# Minibinder design review: a Bacillales GTP pyrophosphokinase

Target, GTP pyrophosphokinase from Bacillales (possibly a single domain): VRIVTSFIDDVYKLKEHIEQREDIRMIRVKDYIQDPKMSGYKSLHLIVETQVILSNEIIWVPAEIQIRTSAMDFWASTEHKLNYKYQGETIPEDAQQQLIELAKASSLMDKEMSRLRTKLLAN

Starting design: LEVTMRVRPDGDGRYLEVDVVIRKSGTGPVVKITVEINIKEMKRFLGDDDDDDDDDDLDRKIEEVAITMALTFAEIVIPVLQ

Nothing here was assayed, and all structures and effects on binding are model predictions.

## Helix 2 and its neighboring strand

The first candidate is V65->Y/I76->Y, both in binder helix 2. V65 rests against target V52 and L54, and I76 against target I18 and R21. Predicted binding is reduced. Y65 trades target L54 for V61, while Y76 leaves I18 for I24 and hydrogen bonds to R21 and D23. The salt bridges from binder K61 to target E57 and binder E75 to target R21 disappear. The rings may be too bulky for the helix to sit as before, though neither is tested alone.

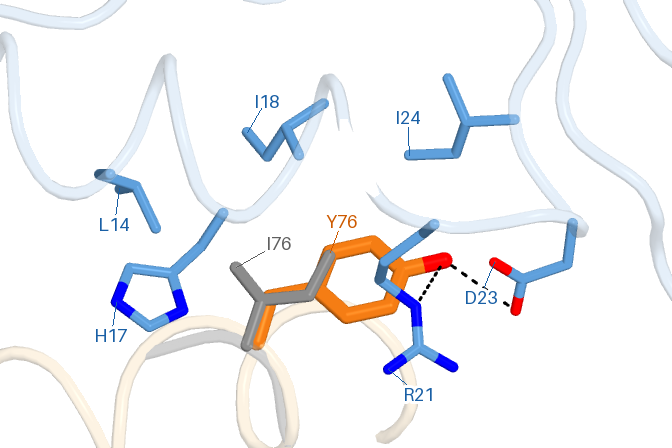
I76->Y near target I18, R21, D23 and I24, with the old side chain gray, the new one orange and target residues blue. Here and below, any dashes link polar atoms that lie close in one sampled model; the description keeps to bonds found in a majority of the models.

Returning to the starting design, I33->A/I76->L changes the strand 3 residue that contacts target I3, along with the helix residue against target I18 and R21. The pair is computed to be unfavorable. A33 only grazes the target, whereas L76 keeps both partners and adds H17. Binder F73 also loses target I18. Removing hydrophobic bulk at position 33 is the likelier cost.

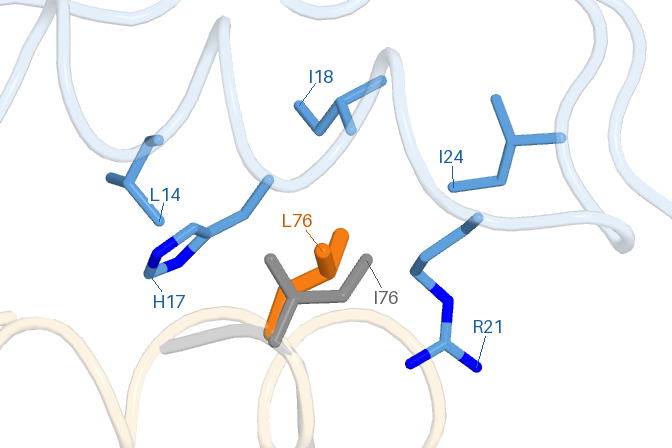
I76->L beside target H17, I18 and R21.

In E64->M/I76->D, the binder gives up a glutamate that touches target L54 and hydrogen bonds to S55, and again the isoleucine against target I18 and R21. Predicted binding falls. M64 hardly reaches L54 and cannot replace those hydrogen bonds. D76 forms a salt bridge with R21 but loses I18, and an exposed ion pair may be poor compensation for hydrophobic contact.

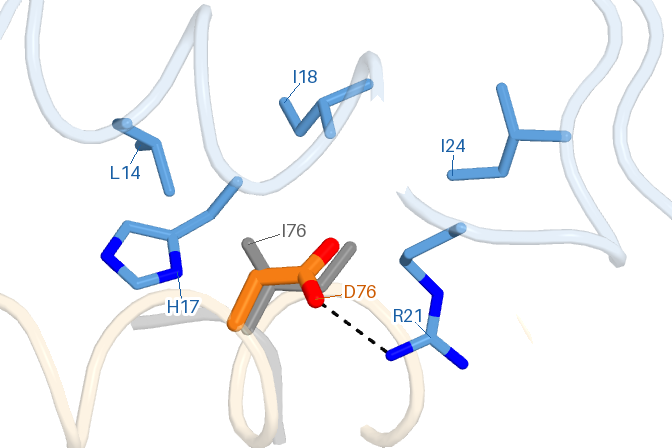
I76->D with target I18 and R21 nearby.

E36->D/F73->L alters a strand 3 salt bridge to target R2 and a helix 2 ring nestled among target V1, I3, I18, I24, T50 and I65. Predicted binding is essentially unchanged, so the starting design stays. The shorter D36 loses the bridge, and L73 retains only V1. Binder M69 gains target V61 and binder I76 gains target H17, which may compensate, but the contacts do not readily explain such tolerance.

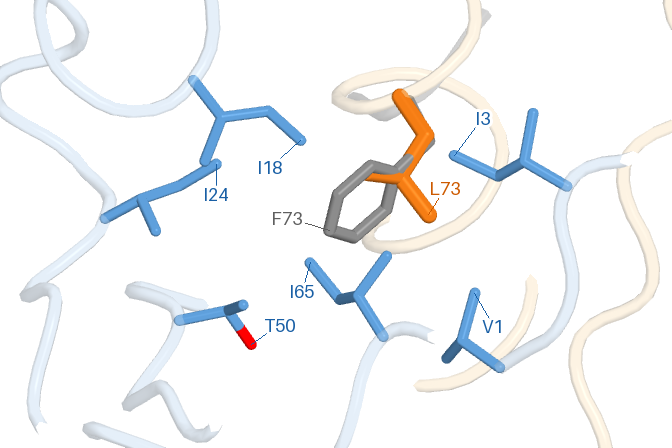
F73->L among target V1, I3, I18, I24, T50 and I65.

The next candidate, E64->M/I76->L, replaces the binder's partner for target L54 and S55 and its partner for I18 and R21. It is computed to be neutral and is not kept. M64 again makes little contact, while L76 meets target H17, I18 and R21. Only position 76 differs from E64->M/I76->D, so leucine is favored over aspartate there, probably because it still covers I18. The tolerance of L76 also points to I33->A as the earlier liability.

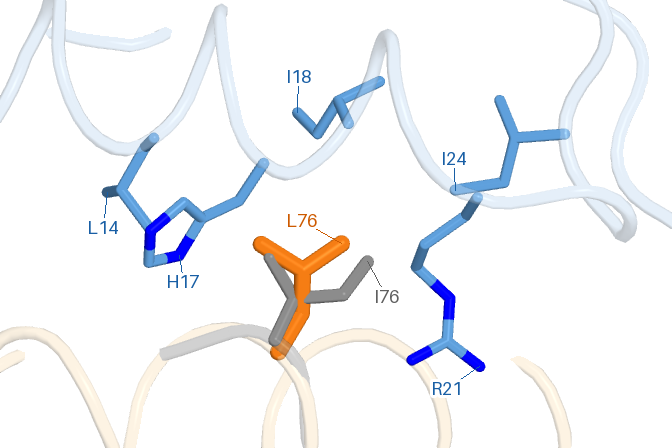
I76->L shown with target L14, H17, I18 and R21.

I33->M/I76->V revisits the isoleucines facing target I3 and target I18 and R21. There is no clear change in predicted binding. M33 reaches both V1 and I3, and V76 holds its predecessor's contacts, although binder V30 loses its backbone hydrogen bond to target S6. Both positions seem to accept other aliphatic side chains that are long enough to reach.

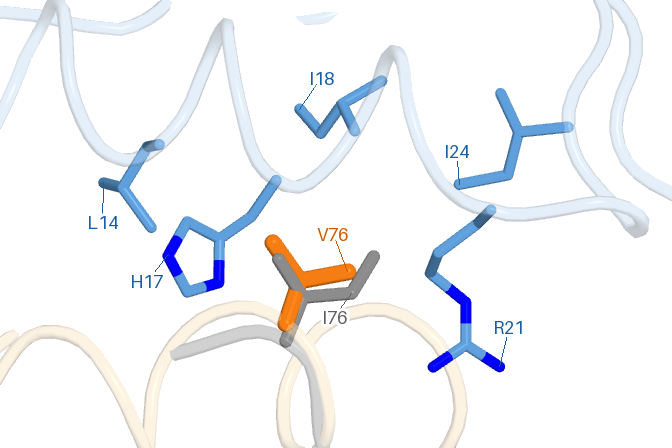
I76->V next to target I18 and R21.

## Helix 1 and the margins of the interface

K32->D/L46->P changes a strand 3 residue whose backbone pairs with target V4 and a helix 1 residue that just brushes target I59. This candidate is computed to be unfavorable. D32 preserves the backbone bond and P46 makes only a glancing contact with target E57, while binder F45 loses target P62 and gains I59. Proline may distort helix 1, and aspartate is a poor strand former, so either could be responsible.

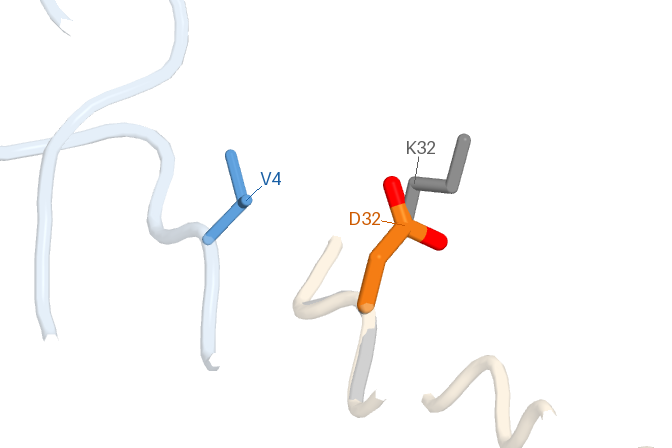
K32->D alongside target V4.

G11->D/K40->E edits a binder loop and helix 1, at positions with no persistent target contact. Predicted binding is improved, and this becomes the best design so far. Neither new residue engages the target, so the contacts offer no explanation. An effect on the binder's own fold or overall charge is possible.

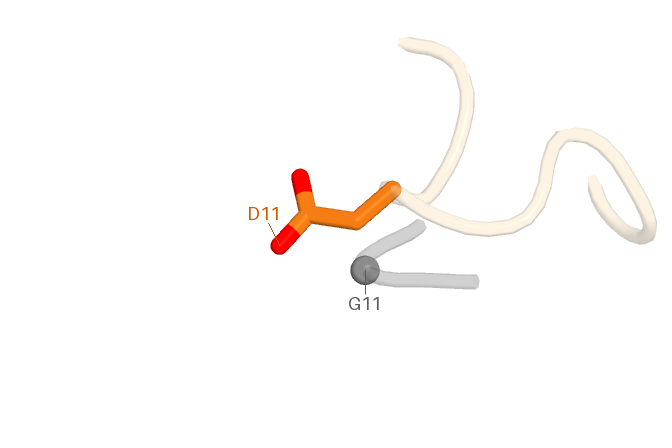
G11->D, with no target residue close enough to draw.

Built on that design, D49->L/P79->E replaces a helix 1 aspartate with no lasting contact and a helix 2 proline that skims target H17. The combination is computed to be favorable and is carried forward as the best design so far. L49 lies against target I59, and E79 hydrogen bonds to H17. Binder V65 gains target V61, though binder M69 loses target V52. Leucine plausibly extends the hydrophobic interface, and glutamate may both suit the histidine and make the helix more regular. Their separate shares are unknown.

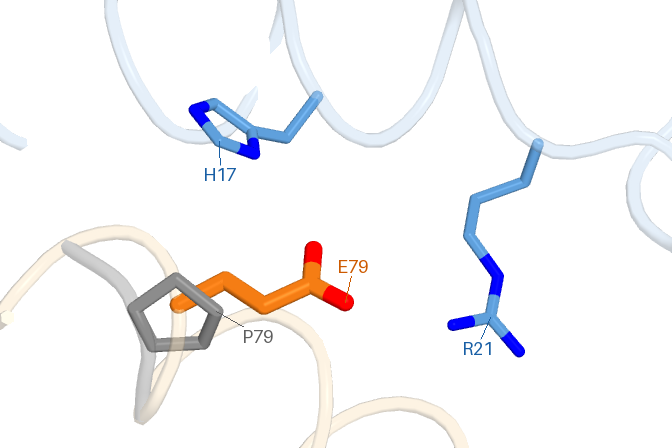
P79->E near target H17 and R21.

## The contacts around target L54 and R21

In K32->M/E64->Y, the old lysine pairs with target V4 through its backbone, and the glutamate now rests on target L54. Predicted binding is unchanged, leaving the best design so far in place. M32 adds side-chain contact with V4, and Y64 spans V52 and L54 while hydrogen bonding to the backbone of I53. Binder K61, however, loses target L54 and its salt bridge with E57, so gains and losses may cancel.

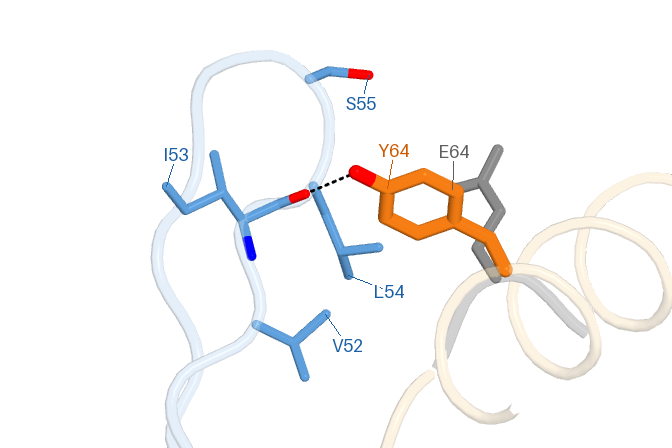
E64->Y beside target V52, I53, L54 and S55.

E64->D/E75->K shortens the side chain on target L54 and reverses the charge of the one bridged to target R21. The effect is computed to be negligible. D64 scarcely meets L54, and K75 has no stable partner. Both original contacts appear dispensable, perhaps because solvent competes for such polar side chains.

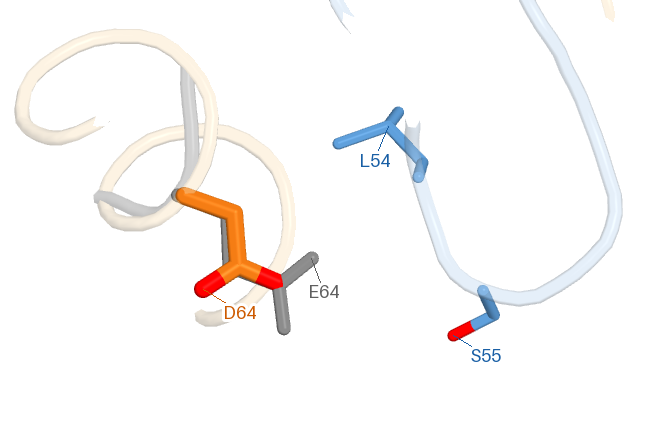
E64->D near target L54 and S55.

With L49->Y/E75->Q, the binder changes its contact with target I59 and, again, its salt bridge to target R21. Predicted binding stays about level. Y49 still covers I59 and Q75 hydrogen bonds to R21, while binder E79 loses its bond to target H17. Position 49 seems to accept a ring as readily as leucine, and position 75 appears not to need a charge.

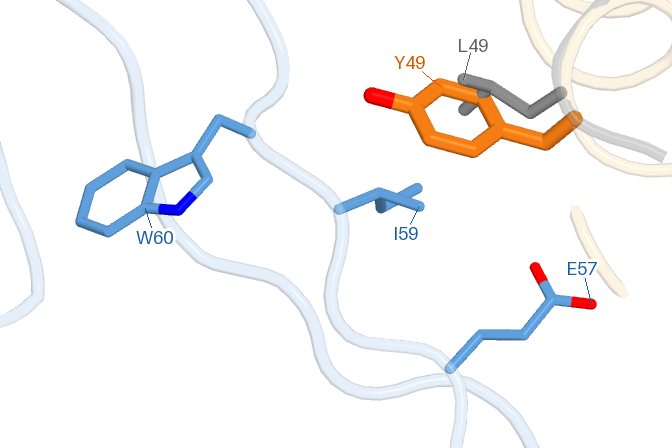
L49->Y with target E57, I59 and W60.

## Strand 3 and the surrounding hydrophobic surface

P29->A/F45->M edits a strand 3 proline in faint contact with target S6 and a helix 1 ring lying on target V61 and P62. The candidate is computed to be neither favorable nor unfavorable. A29 lightly brushes S6 and F7, and M45 keeps V61 but not P62. A flexible hydrophobic chain apparently covers enough of this patch.

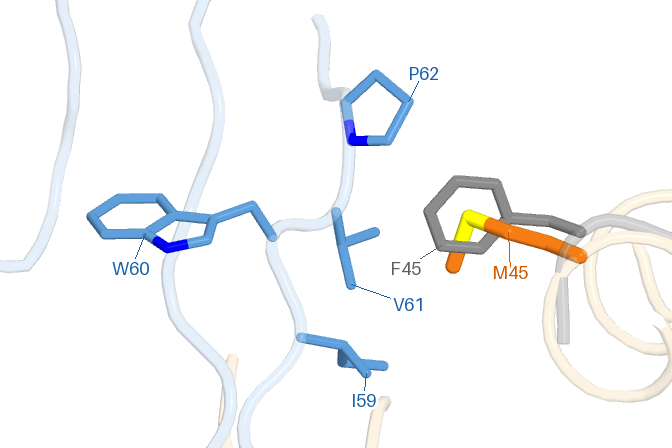
F45->M against target I59, W60, V61 and P62.

Next is E36->P/I62->V, in strand 3 and helix 2. Neither old residue has a steady target contact, since E36 no longer bridges to target R2 in the best design so far. Predicted binding improves, and both edits are carried forward. P36 only grazes target V1, and V62 stays clear of the target, so direct contacts do not account for the gain. Proline might stiffen the strand, or valine might fit better within the binder.

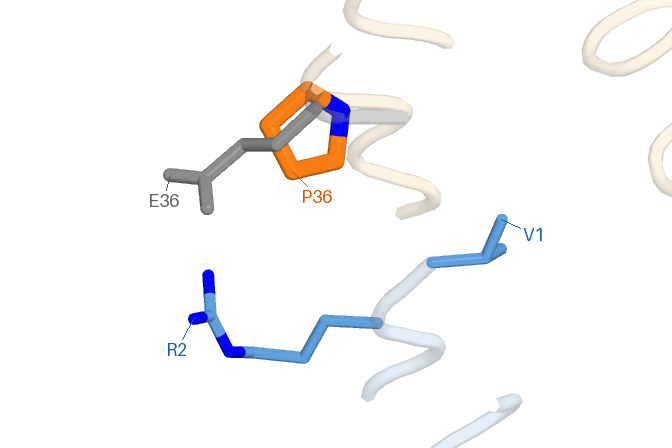
E36->P near target V1 and R2.

V31->A/F73->M trims the strand residue against target T5 and replaces the ring among target V1, I3, I18, I24, T50 and I65. Predicted binding holds steady, and the edits are dropped. A31 loses T5, while M73 keeps V1, I3 and I65, and binder V77 gains target I3. As with leucine, a smaller hydrophobic residue seems adequate at 73, perhaps because its neighbors adjust.

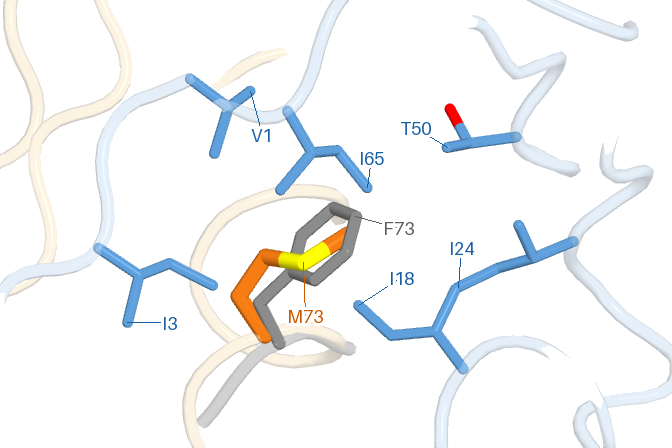
F73->M among target V1, I3, I18, I24, T50 and I65.

G28->H/I37->V changes strand 3 at positions that make no sustained contact with the target. The pair is computed to be neutral. The new residues make none either, and the shifts elsewhere are mixed: binder V30 gains backbone pairing with target S6, while binder P29 loses target F7. These positions probably lie outside the working interface.

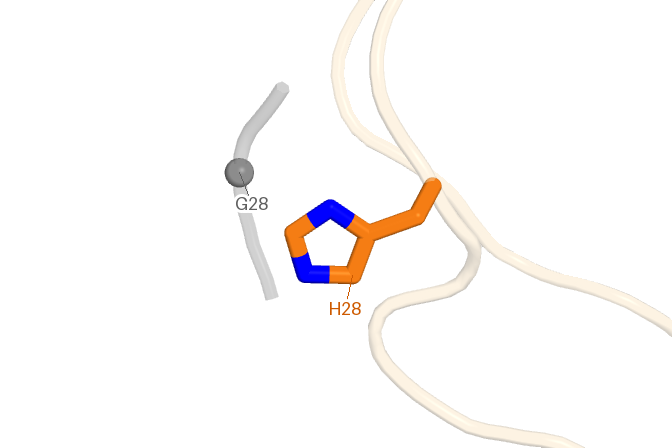
G28->H, with the old binder laid onto the new pose and no target residue near enough to draw.

## What this target wants

The best design overall carries G11->D/E36->P/K40->E/D49->L/I62->V/P79->E. Its predicted binding is far better than that of the starting design, and its interface is modelled with confidence.

Final design: LEVTMRVRPDDDGRYLEVDVVIRKSGTGPVVKITVPINIEEMKRFLGDLDDDDDDDDLDRKVEEVAITMALTFAEIVIEVLQ

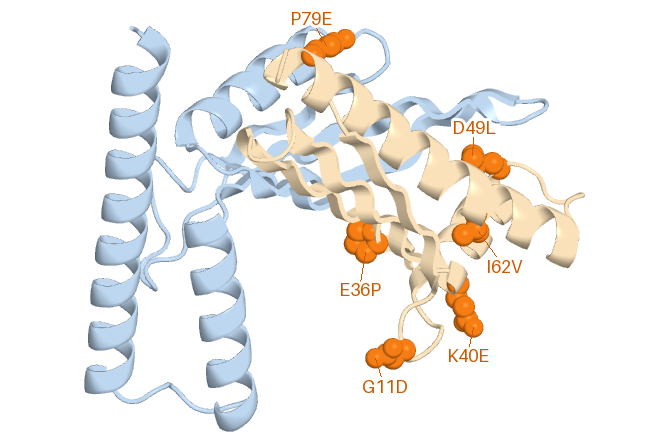
The final complex, with the target pale blue, the binder pale orange and the side chains that differ from the start as orange spheres.

The predictions favor a binder strand paired with the target's first strand, flanked by hydrophobic helix faces. Binder V30, K32 and T34 supply backbone hydrogen bonds to target S6, V4 and R2. Position 33 appears to need a substantial hydrophobic side chain, such as isoleucine or methionine, over target I3.

On binder helix 2, position 76 favors an aliphatic residue that reaches target I18. F73 fills a broad hydrophobic pocket, though candidates with leucine or methionine fare similarly. V65 and T68 cover target V52, and V77 and V80 cover target L14, but of these only V65 was varied. On helix 1, hydrophobic residues at 45 and 49 suit target V61 and I59.

Polar contacts look more negotiable. Binder positions 64 and 75 tolerate varied chemistry, and the bond from binder E79 to target H17 can be lost without a clear predicted cost. Some gains come from edits with almost no target contact, so the binder's own fold deserves attention.

The predictions argue against aspartate at binder position 76 and probably alanine at 33. They also disfavor tyrosines at 65 and 76 together, and aspartate at 32 combined with proline at 46.